Interviewer: The surface we're discussing belongs to rubredoxin from Arcobacteraceae, in a sequence that may be just one domain of it. The binder covers a helix edge where methionines sit beside glutamates, an aromatic patch, and some polar loops. It is a minibinder of 64 residues.
The target sequence: MLDFILIDVREMMEYKMSHIVGTDAIVPTSNFYAEIEKFNDKKEEPIIVYCLSGSRSYQVQHAMKSLGFKQVGNLQYGTMSFSGKTEQG
The starting design: NMTREERLQKALKELLIKAEPFYGSQFSELVKASEKDREEVNKKFAKGMEELEEQFEELYKLLQ

Structure prediction before any mutation:
């Protein structure tokens, strides 16, 4: 499966400084429940979440599963160890 | 000697690393909260971020 939704769950400050090329959305943990409602029609879709170290996104992964999301992966080690392309802004 | 841009980038990185434990602990509280308490917990999370967000935006504008 190559088609998944990539979500940055860090704060906007972090996203602006650097984020993974191909990020489809930002869902900051500081406003998680309001922001995640935008994905209520995507609960069957494969989703990968990421943060700085993987710690926040691990918690998000579990919170999303509790909300009924069926396929939520977590980027192990977050952006700290990500070797692919990133962009600013 | 680091350039001005390098110093600004370093300052921004340090600010965000310093904030990491705060983000994690506050999200944990948000997830633990009952649905009725969620907005209050969220408001406290946002208020705790105010100074950090202000410092970040001031530095970030200098990189534009």
């Amino acid at each position: 499966m190559l088609d998944f939704i990539l979500i940055d769950v860090r704060e906007m400050m972090e996203y602006k400084m650097s984020h993974i090329v191909g990020t489809d959305a930002i869902v900051p943990t500081s406003n998680f429940y309001a922001e995640i409602e935008k994905f209520n029609d995507k609960k069957e879709e494969p989703i990968i979440v990421y943060c700085l170290s993987g710690s926040r996104s691990y918690q998000v992964q579990h919170a999303m599963k509790s909300l009924g999301f069926k396929q939520v992966g977590n980027l192990q080690y977050g952006t700290m160890s990500f070797s692919g392309k990133t962009e600013q802004g | 000697n680091m350039t001005r841009e390098e110093r600004l980038q370093k300052a921004l990185k340090e600010l965000l690393i310093k904030a990491e434990p705060f983000y994690g602990s506050q999200f944990s509280e948000l997830v633990k909260a009952s649905e009725k308490d969620r907005e209050e917990v969220n408001k406290k999370f946002a208020k705790g971020m105010e100074e950090l967000e202000e410092q970040f935006e001031e530095l970030y504008k200098l990189l534009q």
How does the binder meet that surface?

Designer: With two helices. From helix 1, Leu12 reaches the target's Met17, Glu20 pairs with the target's Arg56, and Phe27 sits among the target's Thr29, Phe32, Gln59 and Val60. From helix 2, Asn42 hydrogen-bonds to the backbone of the target's Ser30, while Leu52, Glu53 and Phe56 gather around the target's Met13. All of this, structures and binding outcomes alike, is estimated by computer from predicted interfaces; none of it has been measured.

Interviewer: The first design carries Q9H and F56I. What do those two residues do beforehand?

Designer: Gln9, on helix 1, only grazes the target's Met17 and Gln88. Phe56, on helix 2, lies against the target's Met13. With both substitutions, computed binding stays about level, so the reference remains the starting design. His9 has no lasting contact, while Ile56 keeps Met13 and adds Met17. Probably a greasy side chain of either shape satisfies the methionines, though the two changes are not separated here.

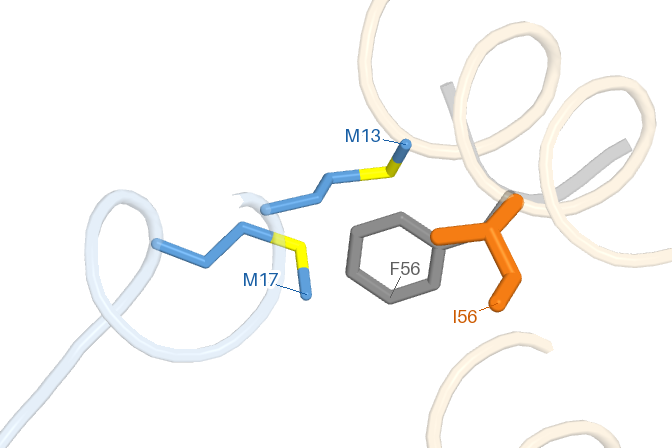
F56I beside the target's Met13 and Met17, with the old side chain in gray, the new one in orange and the target's residues in blue. The close-ups each come from a single predicted structure, whose polar contacts are dashed; the discussion ignores those that don't recur across predictions.

Interviewer: Next come F45L and L52V, both on helix 2.

Designer: In the reference, Phe45 rests on the target's Thr29 and Ser30, and the binder's Leu52 on the target's Met13. Predicted affinity decreases when both are trimmed. The modelled pose is too uncertain to read new contacts from. Both substitutions remove bulk from the interface, which may loosen it, but the pair can't tell us which loss matters more. The reference is unchanged.

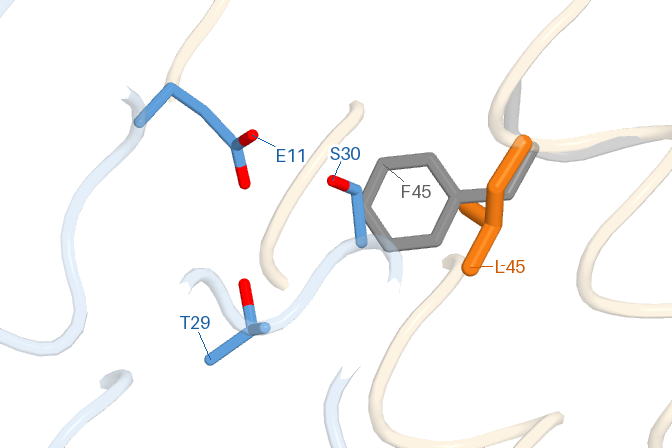
F45L, with the target's Glu11, Thr29 and Ser30.

Interviewer: Then E53K, which reverses a charge on helix 2. What is Glu53 touching?

Designer: The target's Met13, with the acidic Glu11 in the same neighborhood. Computed binding goes up, and the design with Lys53 becomes the reference. Lys53 still lies against Met13, so the gain isn't a new contact at this position. Elsewhere, Phe27 picks up the target's Ala63, while Tyr23 lets go of Met13. The likely reason is charge: a positive side chain suits an acidic neighborhood better than a negative one.

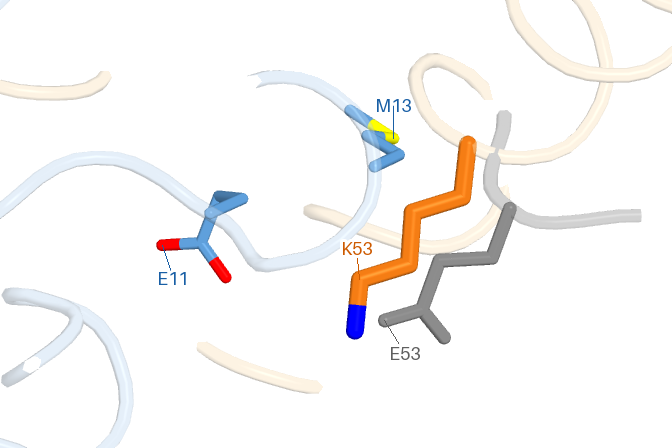
E53K, with the target's Glu11 and Met13.

Interviewer: The same position is changed again, with K53P. So the lysine against Met13 gives way to proline.

Designer: And predicted affinity drops steeply. No trustworthy placement comes out of the model, so there are no new contacts to describe. Proline is a poor fit inside a helix, and it also gives up the lysine's charge and reach. Damage to helix 2 is the likeliest explanation. Lys53 stays in the reference.

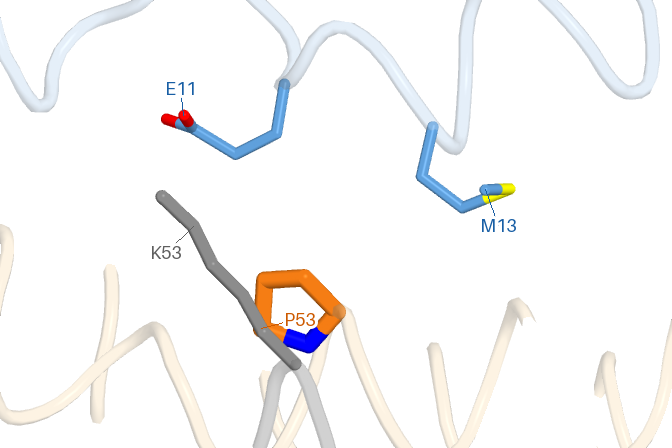
K53P, with the target's Glu11 and Met13.

Interviewer: On helix 1, L16M swaps one greasy residue for another. What does Leu16 hold?

Designer: It lies against the target's Glu14. With methionine there, computed binding goes down, and the reference keeps Leu16. Met16 still touches Glu14, and Glu20 even gains the target's Leu52. But Phe27 loses Ala63 and Tyr60 loses Met17, both on the target. Methionine is longer and more flexible than leucine, so it may simply fill this spot less neatly.

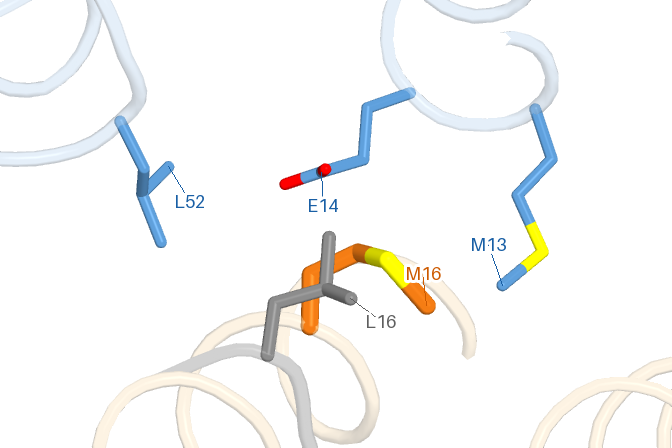
L16M, with the target's Met13, Glu14 and Leu52.

Interviewer: S25K is also on helix 1. Does Ser25 touch the target at all?

Designer: Not in any steady way. Yet computed binding rises by a large margin, and Lys25 joins Lys53 in the reference. The lysine makes no steady contact either. Around it, Glu20 now meets the target's Leu52, Tyr23 meets Glu14 and Gln26 meets Ser30, while Leu30 loses Tyr33 and Phe45 loses both Thr29 and Ser30. That is a mixed exchange, and the contacts don't explain so large a gain.

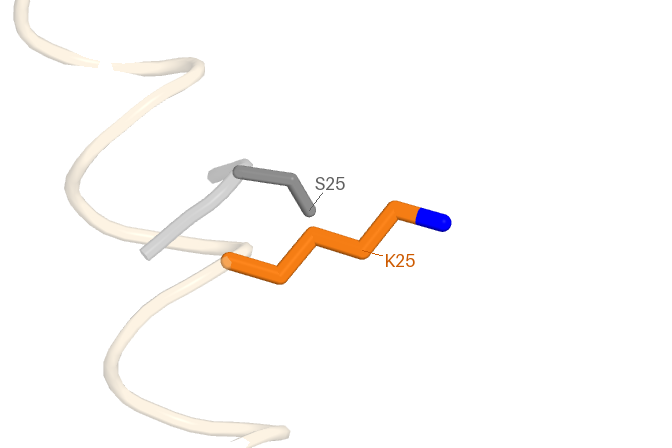
S25K, with no target residue close enough to be drawn.

Interviewer: The following design pairs E20W on helix 1 with R38H on helix 2. What is at stake?

Designer: Glu20 has a salt bridge to the target's Arg56, a hydrogen bond to Ser53 and contact with Leu52, though it also sits near the like-charged Glu14. Arg38 lies over the target's Tyr33. With both replaced, predicted affinity falls heavily, and the reference stands. The model finds no dependable pose. Tryptophan can't supply the negative charge that Arg56 pairs with, which may account for part of the loss, but R38H could contribute too.

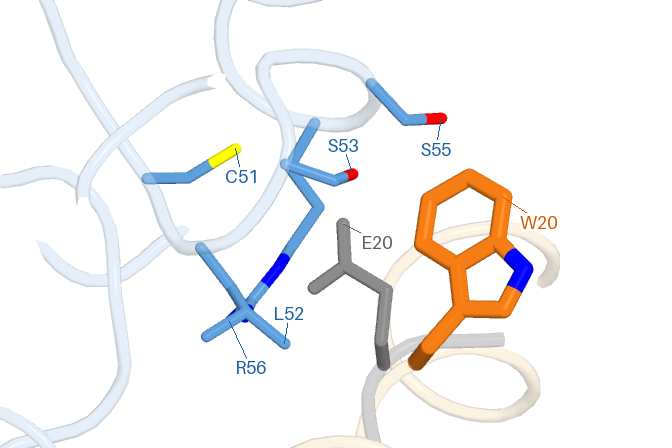
E20W laid onto the earlier design's pose, with the target's Cys51, Leu52, Ser53, Ser55 and Arg56.

Interviewer: Q55E, on helix 2, adds a negative charge. What is Gln55 doing before that?

Designer: Nothing steady with the target. Even so, computed binding declines, and Gln55 is kept. Glu55 has no steady contact either; the one recorded change is that the binder's Ile17 loses the target's Met80. That is a thin basis for an explanation, so the cause stays open.

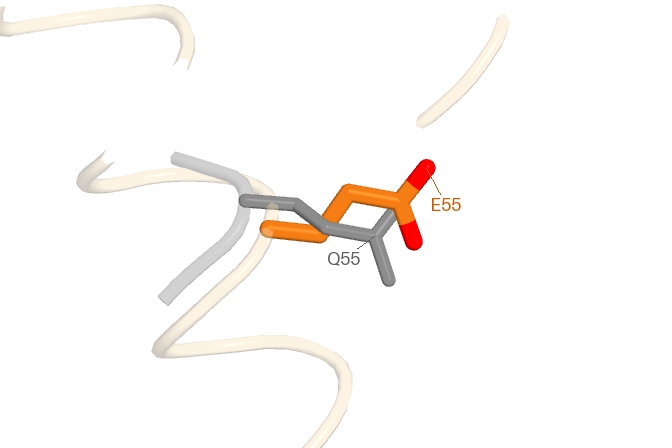
Q55E, with no target residue close enough to be drawn.

Interviewer: V31A trims a side chain near the end of helix 1. Is Val31 part of the grip?

Designer: Only at the margin, where it brushes the target's Tyr33. Computed binding is essentially unchanged, and the reference keeps its valine. Ala31 brushes Tyr33 just as lightly, and Phe27 now reaches that tyrosine as well. With so little contact to begin with, losing some bulk probably costs little.

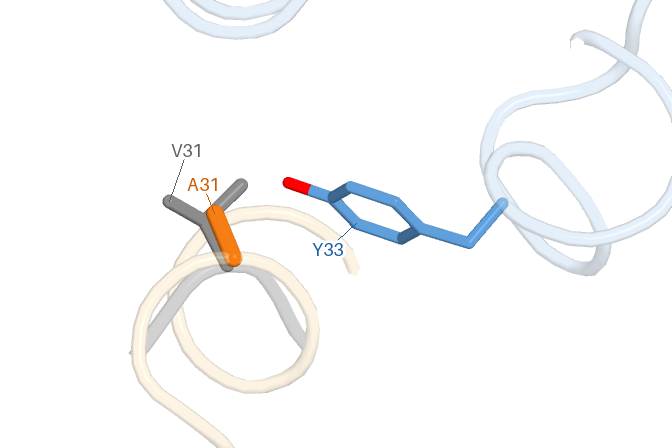
V31A, with the target's Tyr33.

Interviewer: Another pair: L12K on helix 1 and M49E on helix 2. Both put a charge where a greasy residue was.

Designer: Leu12 lies against the target's Met17, and Met49 against the target's Glu11. Together, the substitutions raise predicted affinity, and both enter the reference. Lys12 keeps its contact with Met17 and adds a side-chain hydrogen bond to that residue's backbone. Glu49 ends up near Glu11, a like charge that looks unhelpful by itself. Elsewhere, Leu16 gains Met17 and Glu20 gains a hydrogen bond to the backbone of Ser53, while Tyr23 loses Glu14. The new bond from Lys12 is a plausible source of the gain, but nothing isolates it from M49E.

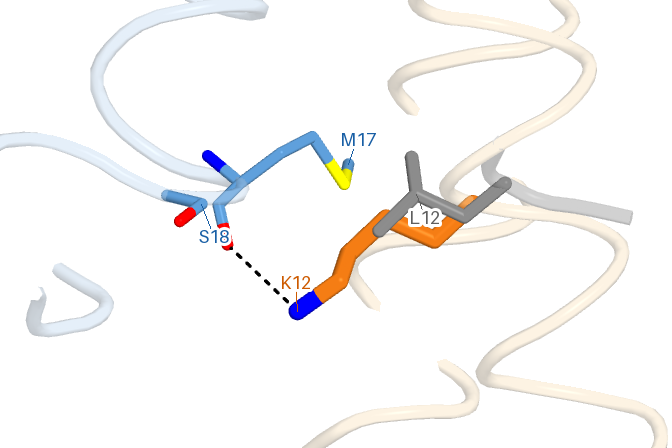
L12K, with the target's Met17 and Ser18.

Interviewer: N42D is a very small change in size. What does Asn42 contribute?

Designer: Its side chain hydrogen-bonds to the backbone of the target's Ser30. With aspartate, computed binding plunges, and Asn42 stays. The predicted pose is too unsure to show what Asp42 touches. The shapes are nearly identical, so the likely culprit is the swap of a neutral amide for a negative charge, which seems not to suit this spot.

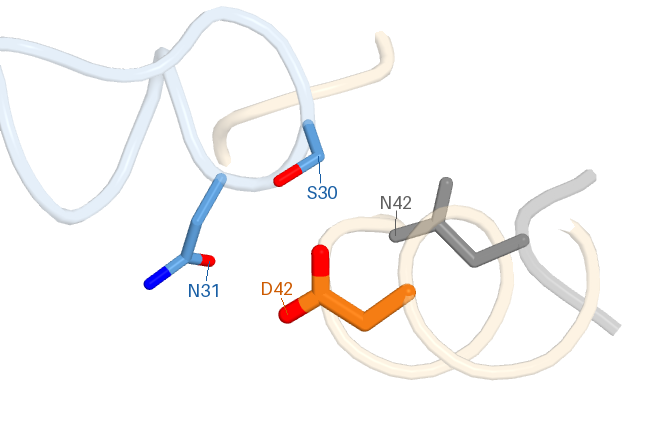
N42D laid onto the earlier design's pose, with the target's Ser30 and Asn31.

Interviewer: Position 16 returns, with L16I, alongside R38M on helix 2.

Designer: Leu16 now touches the target's Glu14, Met17 and Leu52, and Arg38 still covers Tyr33. Changing both makes predicted affinity much lower, so neither is adopted. Again the model offers no reliable pose. Isoleucine has leucine's size but a different shape, which may fit less well among those three residues. Methionine removes arginine's charge at position 38, and the blame can't be divided between the two.

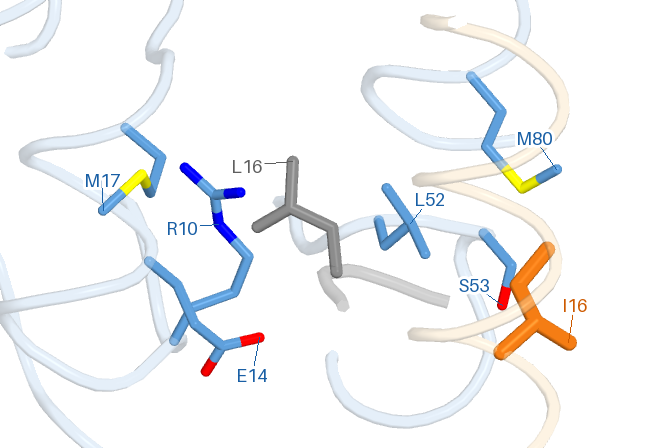
L16I laid onto the earlier design's pose, with the target's Arg10, Glu14, Met17, Leu52, Ser53 and Met80.

Interviewer: And F56M, back at the position where isoleucine was tried?

Designer: Phe56 now touches the target's Met13, Glu14 and Met17. With methionine, computed binding holds about even, and the reference keeps Phe56. Met56 touches the same three residues, although Tyr60 loses Met17. As with isoleucine, the spot appears to accept different greasy side chains, with no clear need for an aromatic ring.

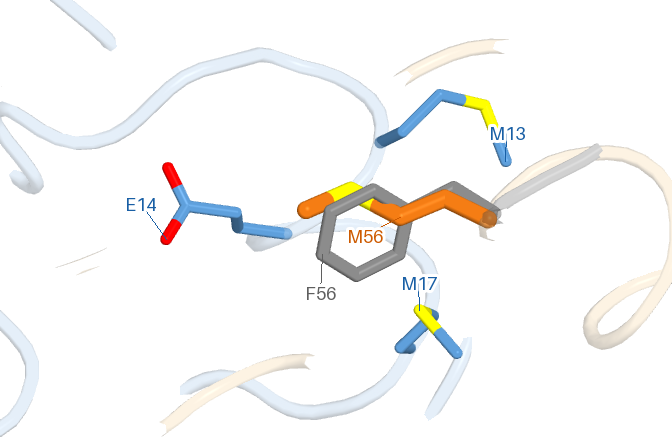
F56M, with the target's Met13, Glu14 and Met17.

Interviewer: Q26N shortens a side chain on helix 1, and E58K reverses a charge on helix 2. What do the old residues touch?

Designer: Gln26 meets the target's Ser30; Glu58 has no steady contact. The pair sends predicted affinity sharply down, and the reference is untouched. No pose is clear enough to interpret. Asparagine is shorter than glutamine and may not reach Ser30 as well, but E58K is an equally open suspect.

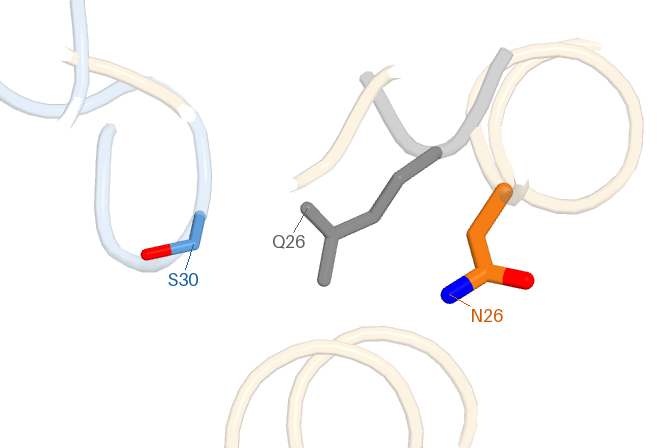
Q26N laid onto the earlier design's pose, with the target's Ser30.

Interviewer: E20D keeps the charge at position 20, and L30E adds one further along helix 1.

Designer: Glu20 has the salt bridge to Arg56, hydrogen bonds to both the side chain and backbone of Ser53, and contact with Leu52, all on the target. Leu30 lies against the target's Ser30. Computed binding collapses with both substitutions, and neither is kept. The model can't place the complex with any assurance. Aspartate is shorter, so it may not reach everything glutamate does, while Glu30 replaces a greasy residue with a charged one. Either could be responsible.

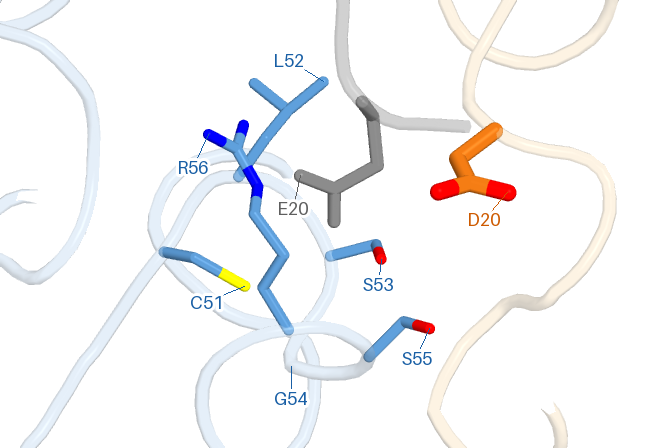
E20D laid onto the earlier design's pose, with the target's Cys51, Leu52, Ser53, Gly54, Ser55 and Arg56.

Interviewer: E57L, on helix 2, goes the other way, from charged to greasy. Where is Glu57?

Designer: Against the target's Met13. Predicted affinity barely moves, so Glu57 remains. Leu57 only skims Met13. A greasy residue might be expected to suit a methionine, but the looser contact probably cancels any benefit.

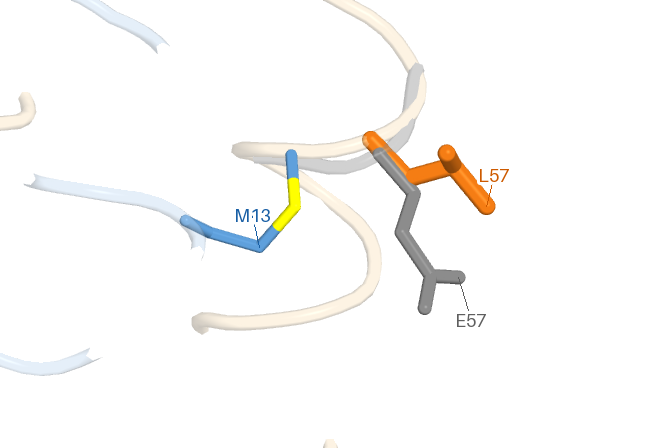
E57L, with the target's Met13.

Interviewer: Where does that leave the reference?

Designer: The best design overall carries L12K, S25K, M49E and E53K, and its computed binding is far above that of the starting design.
The final sequence: NMTREERLQKAKKELLIKAEPFYGKQFSELVKASEKDREEVNKKFAKGEEELKEQFEELYKLLQ

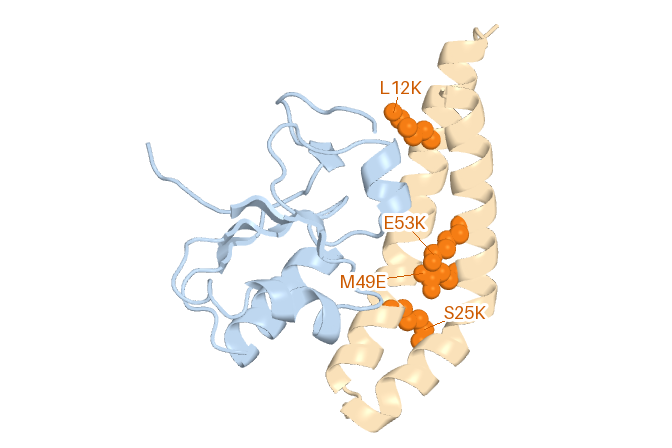
The whole final complex, with the target in pale blue, the binder in pale orange, and the side chains that differ from the start as orange spheres.

Interviewer: So what does this target want from a binder?

Designer: Along the helix edge, the predictions favor greasy side chains against the target's Met13 and Met17. Position 56 accepts phenylalanine, isoleucine or methionine about equally, while position 16 favors leucine: methionine alone is worse, and isoleucine fails in a pair. Near the target's Glu11 and Glu14, lysine is preferred to glutamate at position 53, and proline should be avoided there. Lys12 looks useful for its bond to Met17's backbone, with the caveat that it arrives together with M49E.

At the loops, position 42 calls for a neutral amide facing Ser30, not an acid. Glu20 appears to be an anchor for Arg56 and Ser53, and Arg38 a cover for Tyr33, but every test of either is part of a pair, so those are cautious recommendations. The same goes for keeping Gln26 and Leu30 near Ser30. Phe27 fills the aromatic patch throughout and is never varied, so its importance is only inferred.

Finally, contacts aren't the whole story. Lys25 helps greatly and Glu55 hurts, both without steadily touching the target, so positions just outside the interface deserve testing too.